Side-chain recognition of a PH domain-containing protein by an antibody Fv

The target is a PH domain-containing protein from Enterobacteriaceae: MTAINIPELYGRDFLVNFDTVKYIQVSDNEDCGDLIITFTDESRLVISVGLDRDEALGWLESIYRVLAPAAFTSKNKLWR

The starting Fv, with heavy (HC) and light (LC) chains each numbered sequentially, is: VH: EVQLVESGGGLIQPGGSLRLSCAASGLDVRLNEFSWVRQAPGKGLEWVSVLFLFGNTNYAGSVKGRFTISRDNSKNTLYLQMNSLRAEDTAVYYCARVRYMGAMDVWGQGTTVTVSS VL: DIQMTQSPSSLSASVGDRVTITCRASQSVDSRLNWYQQKPGKAPKLLIYAASRLQSGVPSRFSGSGSGTDFTLTISSLQPEDFATYYCQQSDFFSPWTFGPGTKVDIK

Here is the predicted structure of the unmutated complex.
């Protein structure tokens, strides 16, 4: 079980089991700092991690570093 | 208003140890990523270390094994523990907040470390 | 490790000139390239991130372009306050980060 604690901007912490995460989205809205997590059962969790899209994208990078450490040859497969 | 304030610099002999502090205000150290960057007198910028959000770290080869980046969330403070100091570690040390793409968008004003006999 | 070079190492230009600074990485960093300005006695200031995105509060005369190994910072109309040293910095996802050696811009 790969569990990651994601602290919400507004003070709640979410312990998320990434074995059950299907994908994570970041809004196209530049002023939205949400992570949108879809689970394998199609349920969704929205966690506000920042005030703008760049903050949410930074969080997505950080989650990826935990899930895929030390991938030395995957430059074209990193977050864009 | 977001501020980073470095402290703990000083004069130290080679082989010594020193811990730098970076006190944050206007942001939560628990929810952010940080880097140390140094600049030797009259020289360019040199990246030293990064602390990622979930505790992963990386270091420049010149300091790896001697320097340790860490944080204390209860004090809202970032640290750089520097061991086995050498003359070439003499520099102004900046802490910086790291954002998307490793961009350092908030900087302190620096603290000076001088390593000499 | 990824080495960064910058060209030119220094330049002099007049107010109103278009200034171009280049940065080259020893291997691809995709768009993970940031630009900073530093004035004497001051901390660096972020200008451009992700190769081409303008940081909030930075004048629009600054722009960045490039991807992979070759990157350019452009100042479309140089102002007196733009004399400074400019650094590129790569933030490769896996490699240690590095700054370029800097480009000093003097106003004629």
């Amino acid at each position: 079980m790969t569990a990651i604690n994601i602290p919400e901007l507004y003070g709640r912490d979410f312990l998320v089991n990434f074995d059950t995460v299907k994908y994570i989205q970041v809004s196209d809205n530049e002023d939205c700092g949400d992570l949108i997590i879809t689970f394998t059962d199609e349920s969704r969790l929205v966690i506000s991690v920042g005030l703008d899209r760049d903050e949410a994208l930074g969080w997505l990078e950080s989650i990826y570093r935990v899930l895929a450490p030390a991938a030395f040859t995957s430059k074209n497969k990193l977050w864009r | 208003e977001v501020q980073l304030v470095e402290s703990g610099g000083g004069l130290i002999q080679p082989g010594g140890s020193l811990r730098l502090s970076c006190a944050a205000s206007g942001l939560d150290v628990r929810l952010n990523e940080f880097s140390w960057v140094r600049q030797a007198p009259g020289k360019g910028l040199e990246w030293v270390s990064v602390l990622f959000l979930f505790g992963n770290t990386n270091y420049a080869g010149s300091v790896k094994g001697r320097f340790t980046i860490s944080r204390d969330n209860s004090k809202n403070t970032l640290y750089l523990q520097m061991n086995s100091l050498r003359a070439e570690d003499t520099a102004v040390y900046y802490c910086a907040r790291v954002r998307y793409m490793g961009a350092m968008d908030v900087w302190g004003q620096g603290t000076t470390v001088t390593v000499s006999s | 490790d990824i080495q960064m070079t910058q060209s030119p190492s220094s330049l002099s230009a007049s107010v109103g000139d278009r200034v171009t600074i280049t940065c080259r990485a020893s291997q691809s960093v995709d768009s993970r390239l940031n630009w900073y300005q530093q004035k004497p006695g001051k901390a660096p200031k972020l200008l451009i991130y992700a190769a081409s995105r303008l940081q909030s509060g930075v004048p629009s005369r600054f722009s960045g372009s490039g991807s992979g190994t070759d990157f350019t910072l452009t100042i479309s109309s140089l102002q007196p306050e733009d004399f400074a040293t400019y650094y590129c910095q790569q933030s490769d996802f896996f490699s240690p980060w590095t700054f370029g050696p800097g480009t000093k811009v003097d106003i004629k």

All structures and binding changes described here are computed predictions, not laboratory measurements.

1. HC Asn56→Ile / LC Asp92→Pro ranks better than the starting Fv and becomes the working design. In CDR-H2, HC Asn56 hydrogen-bonds to the backbone of target Arg65, whereas isoleucine lies against Arg65 and Val66, suggesting that nonpolar contact suits this stretch of helix. LC residue 92 has no lasting contact in either form, but nearby LC Phe94 now meets target Tyr64. Either substitution could be responsible.

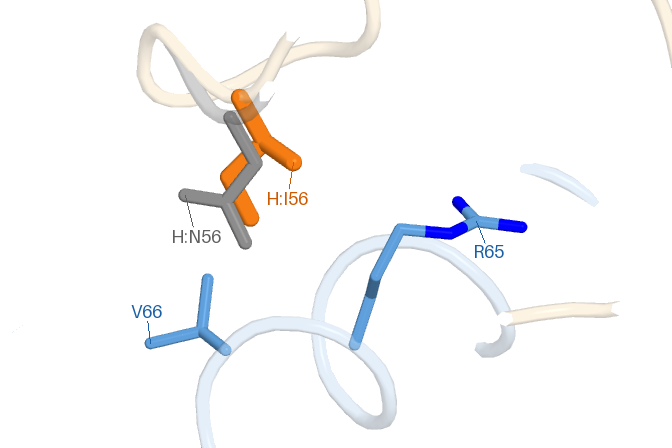
HC Asn56→Ile beside target Arg65 and Val66, with the old side chain gray, the new one orange and target residues blue. These views use one predicted model apiece and draw its polar contacts as dashes; the discussion ignores those that don't recur across predictions.

2. HC Phe54→Met / HC Tyr100→Phe is predicted to be neutral and is not adopted. Methionine covers the same largely hydrophobic target patch as phenylalanine: Ile4, Trp59, Ser62, Ile63 and Val66. In CDR-H3, HC residue 100 still rests on target Asp54, Leu57 and Glu61, so its hydroxyl appears dispensable.

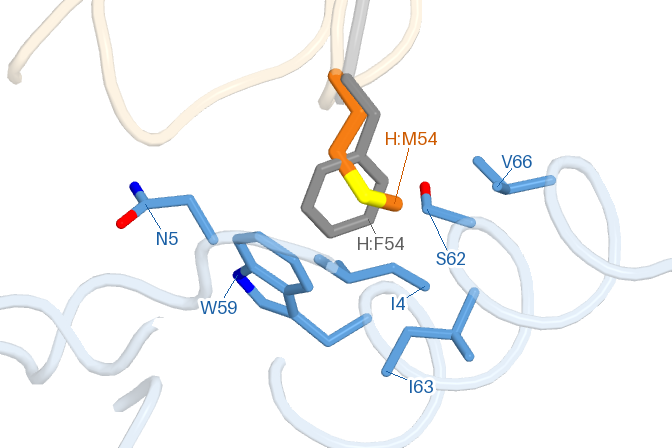
HC Phe54→Met with target Ile4, Trp59, Ser62, Ile63 and Val66.

3. With HC Gly102→Lys / LC Phe94→Ile, predicted affinity falls sharply. Lysine forms a salt bridge with target Glu61 but approaches the like-charged Arg65, and HC Met101 loses its backbone hydrogen bond to Glu61. In CDR-L3, isoleucine retains only target Phe72 from the broad surface that LC Phe94 covers, including Tyr64, Arg65 and Ala68. These losses apparently outweigh the new ion pairs.

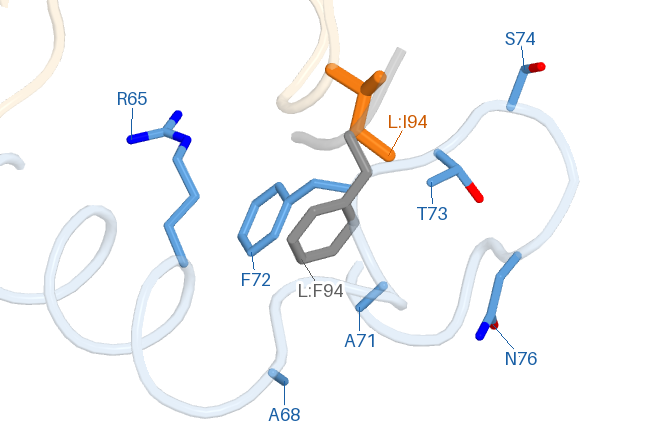
LC Phe94→Ile near target Arg65, Ala68, Phe72 and Asn76.

4. HC Leu31→Phe / HC Leu53→His brings a predicted gain, and both substitutions enter the working design. The larger ring in CDR-H1 extends contact from target Pro7 to Glu8 and Leu9. Histidine preserves leucine's packing against target Trp59 and Ser62 while adding a hydrogen bond to Trp59. Broader coverage and a well-placed polar group may both contribute.

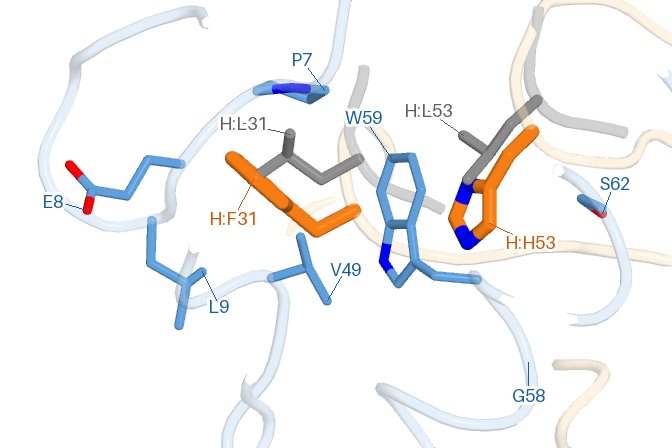
HC Leu31→Phe / HC Leu53→His with target Pro7, Glu8, Leu9, Trp59 and Ser62.

5. HC Phe52→Leu / HC His53→Leu ranks worse than the working design. Both leucines keep the existing packing partners, target Arg65 for the first and Trp59 and Ser62 for the second. Leucine, however, can neither hydrogen-bond to Trp59 nor offer an aromatic face to arginine, and either deficit could matter.

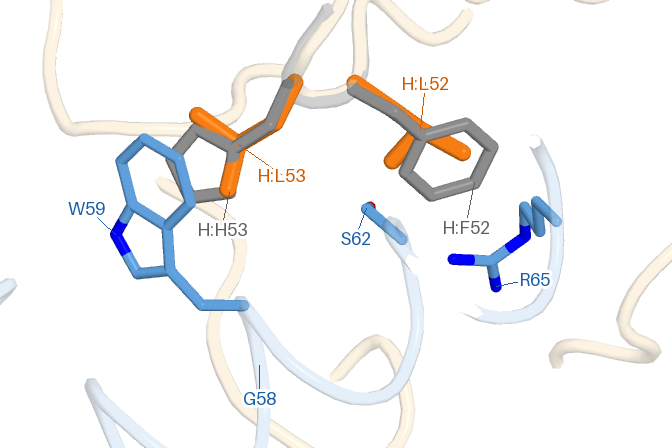
HC Phe52→Leu / HC His53→Leu with target Trp59, Ser62 and Arg65.

6. HC Phe52→Tyr / HC His53→Leu is expected to be a much weaker binder. The bond to target Trp59 is again missing, while tyrosine still lies against Arg65. Since only HC residue 52 differs from variant 5, tyrosine seems less suitable there than leucine, although the contacts do not show why.

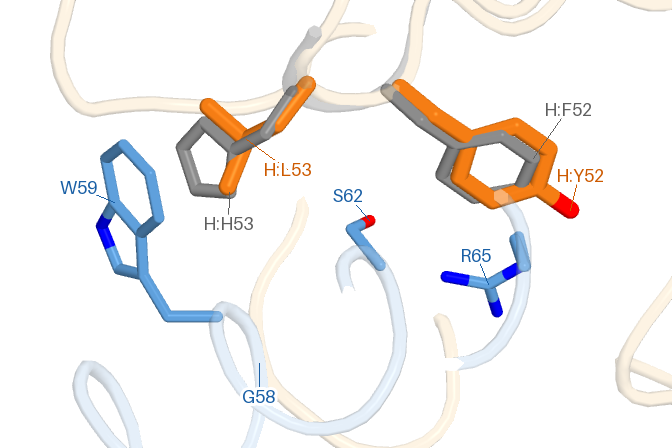
HC Phe52→Tyr / HC His53→Leu with target Trp59, Ser62 and Arg65.

7. HC Asp28→Pro / HC His53→Leu is predicted to be deleterious. HC residue 28, in CDR-H1, has no stable target partner before or after, which points toward the lost hydrogen bond to Trp59. Proline could also act through loop shape, as HC Phe31 leaves target Glu8. LC Phe93 additionally loses its backbone hydrogen bond to target Arg65.

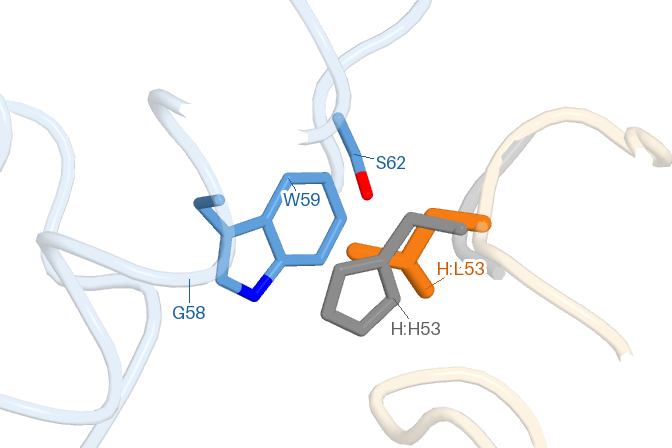
HC His53→Leu beside target Gly58, Trp59 and Ser62.

8. HC Glu33→Phe / LC Phe93→Met gives a large predicted loss. In CDR-H1, phenylalanine trades glutamate's hydrogen bond to target Ser62 for contact with Gly58, and the backbone bond from HC Met101 to target Glu61 disappears. Methionine keeps the contacts of LC Phe93 with target Glu61, Tyr64 and Arg65, making the bulky replacement of a polar side chain the likelier cause.

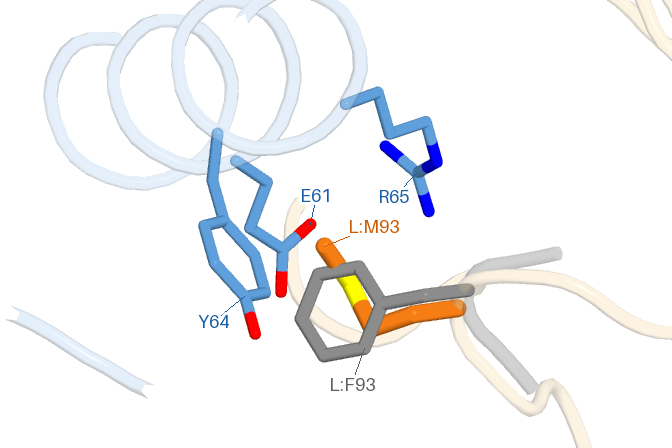
LC Phe93→Met with target Glu61, Tyr64 and Arg65.

9. Predicted affinity falls with HC Phe54→Thr / LC Phe94→Glu. Threonine gains hydrogen bonding to target Ser62 but cannot reach Ile4, Ile6 or Ile63, and HC His53 loses its bond to Trp59. Glutamate finds no persistent partner where LC Phe94 covers target Tyr64, Arg65 and Ala68. Polar side chains seem to be poor substitutes on these surfaces.

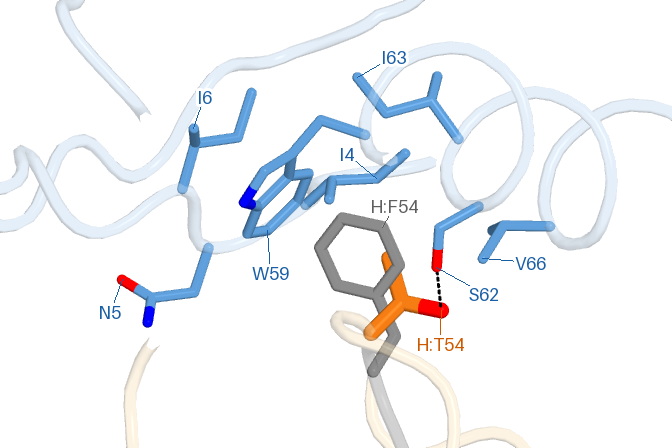
HC Phe54→Thr with target Ile4, Ile6, Trp59, Ser62, Ile63 and Val66.

10. HC Phe31→Ser / HC Glu33→His ranks far worse. The original pair provides packing along target Pro7, Glu8 and Leu9 and a hydrogen bond to Ser62. No reliable binding geometry emerges for the variant, so its contacts are unknown, but altering both CDR-H1 attachment points may leave the loop poorly anchored.

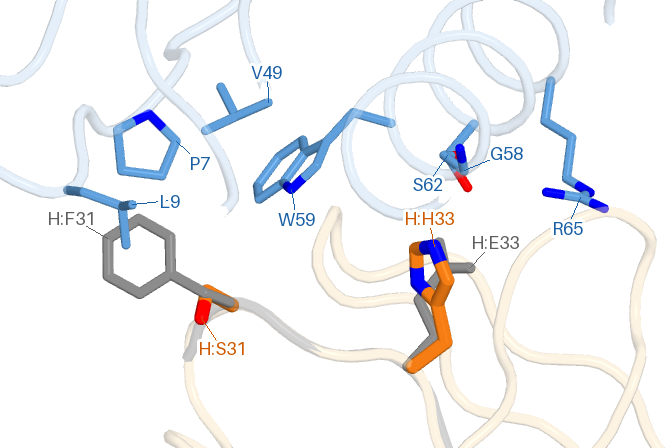
HC Phe31→Ser / HC Glu33→His, superposed on the working design's pose, near target Pro7, Leu9 and Ser62.

11. HC Arg99→Gln / HC Met101→Arg is expected to be a weaker binder. HC Arg99 forms salt bridges with target Asp52 and Asp54, whereas neutral glutamine only grazes Asp54. The new arginine keeps the backbone bond to target Glu61 without adding an ion pair. Positive charge probably needs to sit where it can reach the aspartates.

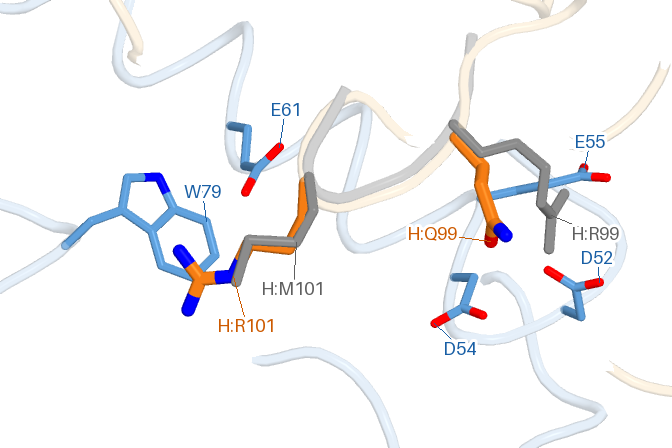
HC Arg99→Gln / HC Met101→Arg with target Asp52, Asp54, Glu55 and Glu61.

12. Restoring two starting residues, HC His53→Leu / HC Ile56→Asn, produces a predicted loss. The hydrogen bond to target Trp59 goes, and asparagine only brushes Arg65 and Val66 where isoleucine sits against Arg65. HC Arg99 also releases target Asp54. The result supports the earlier CDR-H2 substitutions as a pair.

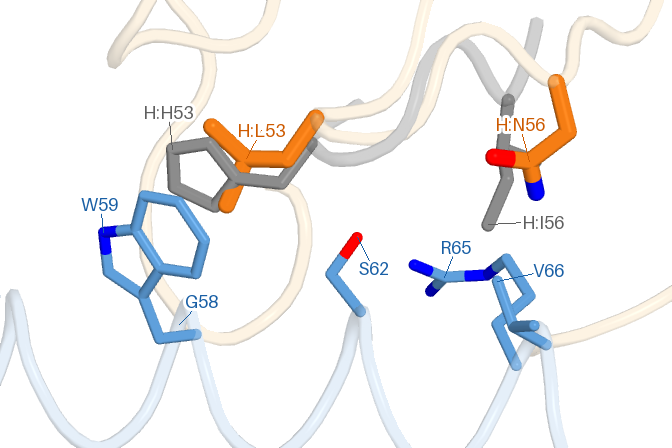
HC His53→Leu / HC Ile56→Asn with target Trp59, Ser62, Arg65 and Val66.

13. HC Arg99→Lys / LC Arg53→Lys is predicted to be beneficial and becomes the working design. HC Lys99 gives up target Asp52 but both packs against Asp54 and pairs with its charge, while HC Arg97 gains a salt bridge to target Glu55. In CDR-L2, lysine replaces marginal contacts with target Glu30 and Asp54 by proximity to the target's own Arg53. That should be repulsive, so the heavy-chain rearrangement is the more plausible source of the gain.

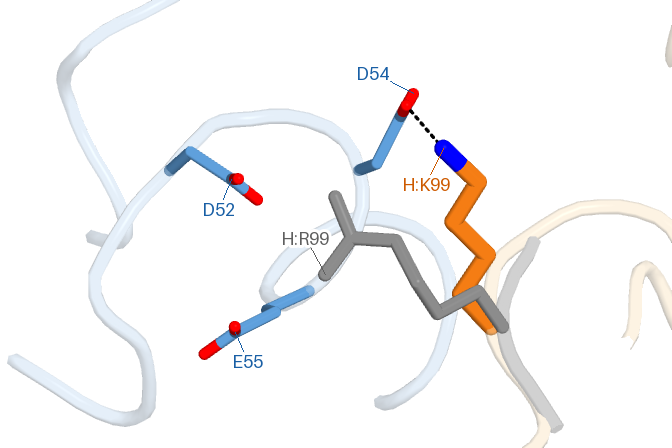
HC Arg99→Lys with target Asp52, Asp54 and Glu55.

14. HC Phe52→Trp / LC Phe93→Val ranks worse than the updated working design. Tryptophan still meets target Arg65, with no new partner for its extra bulk. Valine retains target Tyr64 and Arg65 but not Glu61, probably because it is too short, and HC Lys99 no longer packs against target Asp54.

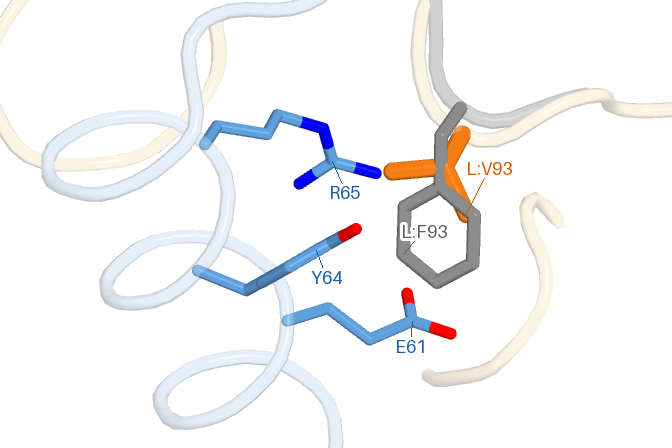
LC Phe93→Val with target Glu61, Tyr64 and Arg65.

15. For HC Glu33→Asp / HC Phe52→Tyr, predicted affinity falls. Aspartate keeps the charge but scarcely reaches target Ser62, and HC Met101 again loses its bond to target Glu61. Tyrosine remains against Arg65. New hydrogen bonds from HC Phe31's backbone to target Trp59 and from HC His53 to Ser62 apparently fail to compensate.

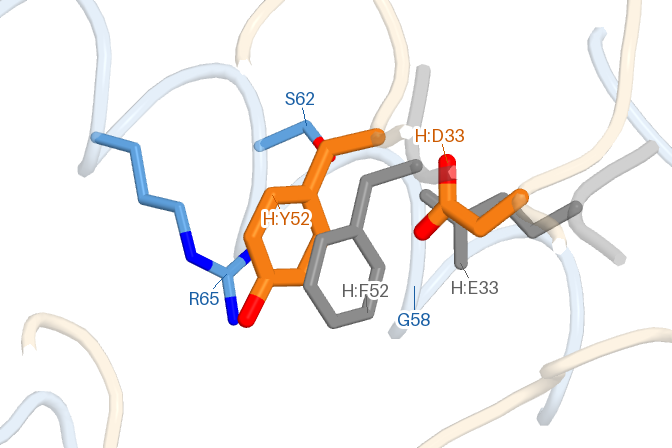
HC Glu33→Asp / HC Phe52→Tyr with target Gly58, Ser62 and Arg65.

16. HC Phe52→Ile / HC Ile56→Val is predicted to be deleterious. Isoleucine at HC 52 still touches target Arg65, but the shorter valine at HC 56 leaves Arg65 and makes only glancing contact with Val66. Thinner coverage of this part of the helix is a likely explanation.

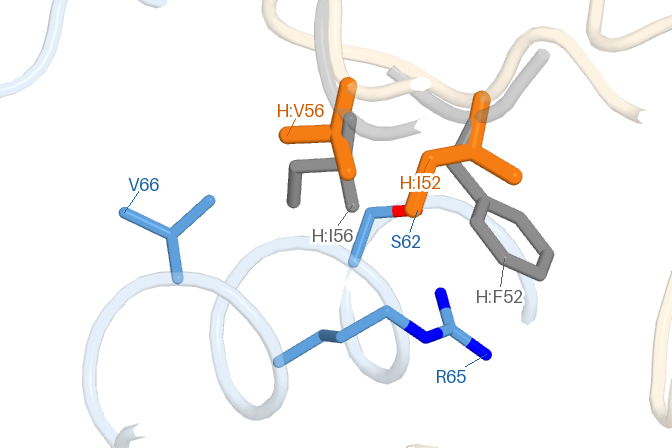
HC Phe52→Ile / HC Ile56→Val with target Ser62, Arg65 and Val66.

The best design overall is variant 13, which ranks far better than the starting Fv and has a confidently predicted interface. It carries HC Leu31→Phe / HC Leu53→His / HC Asn56→Ile / HC Arg99→Lys / LC Arg53→Lys / LC Asp92→Pro.

Its sequence is: VH: EVQLVESGGGLIQPGGSLRLSCAASGLDVRFNEFSWVRQAPGKGLEWVSVLFHFGITNYAGSVKGRFTISRDNSKNTLYLQMNSLRAEDTAVYYCARVKYMGAMDVWGQGTTVTVSS VL: DIQMTQSPSSLSASVGDRVTITCRASQSVDSRLNWYQQKPGKAPKLLIYAASKLQSGVPSRFSGSGSGTDFTLTISSLQPEDFATYYCQQSPFFSPWTFGPGTKVDIK

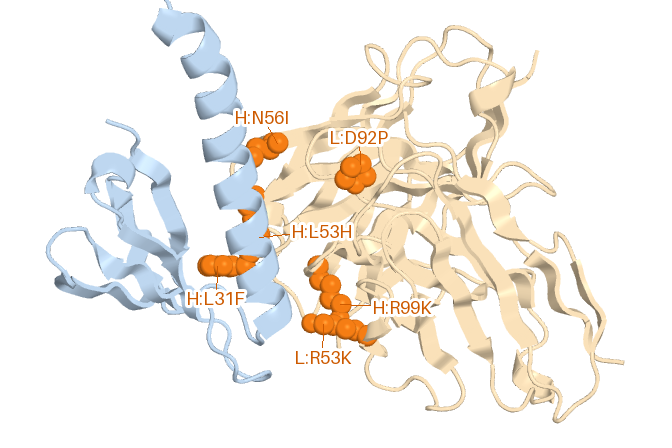
The final complex, with the target pale blue, the binder pale orange and side chains that differ from the start as orange spheres.

The predictions favor a binder that covers the target helix from Asp54 to Pro69 and the adjacent N-terminal strand, though paired substitutions leave individual contributions uncertain. Large nonpolar side chains supply much of this coverage. HC 54 suits phenylalanine, or apparently methionine, over target Ile4, Trp59, Ile63 and Val66, and HC 100 accepts either tyrosine or phenylalanine beside target Leu57. Phenylalanine is favored at HC 31 along target Pro7 to Leu9, and at HC 52, LC 93 and LC 94 around target Tyr64 and Arg65, with isoleucine at HC 56 reaching Val66.

The favored polar contacts depend on placement: HC His53 to target Trp59, HC Glu33 to target Ser62, and both the HC Met101 backbone and LC Arg32 to target Glu61. The helix's acidic end suits positive charge, with HC Lys99 at target Asp54 and HC Arg97 at target Glu55.

The predictions argue against shortening or enlarging HC Glu33, replacing HC Phe52 or HC His53 as tried here, neutralizing HC 99, putting small or polar residues at HC 54 and LC 94, and crowding target Arg65 with more positive charge. A new salt bridge or hydrogen bond is a poor guide on its own, since many variants gain one and still rank worse.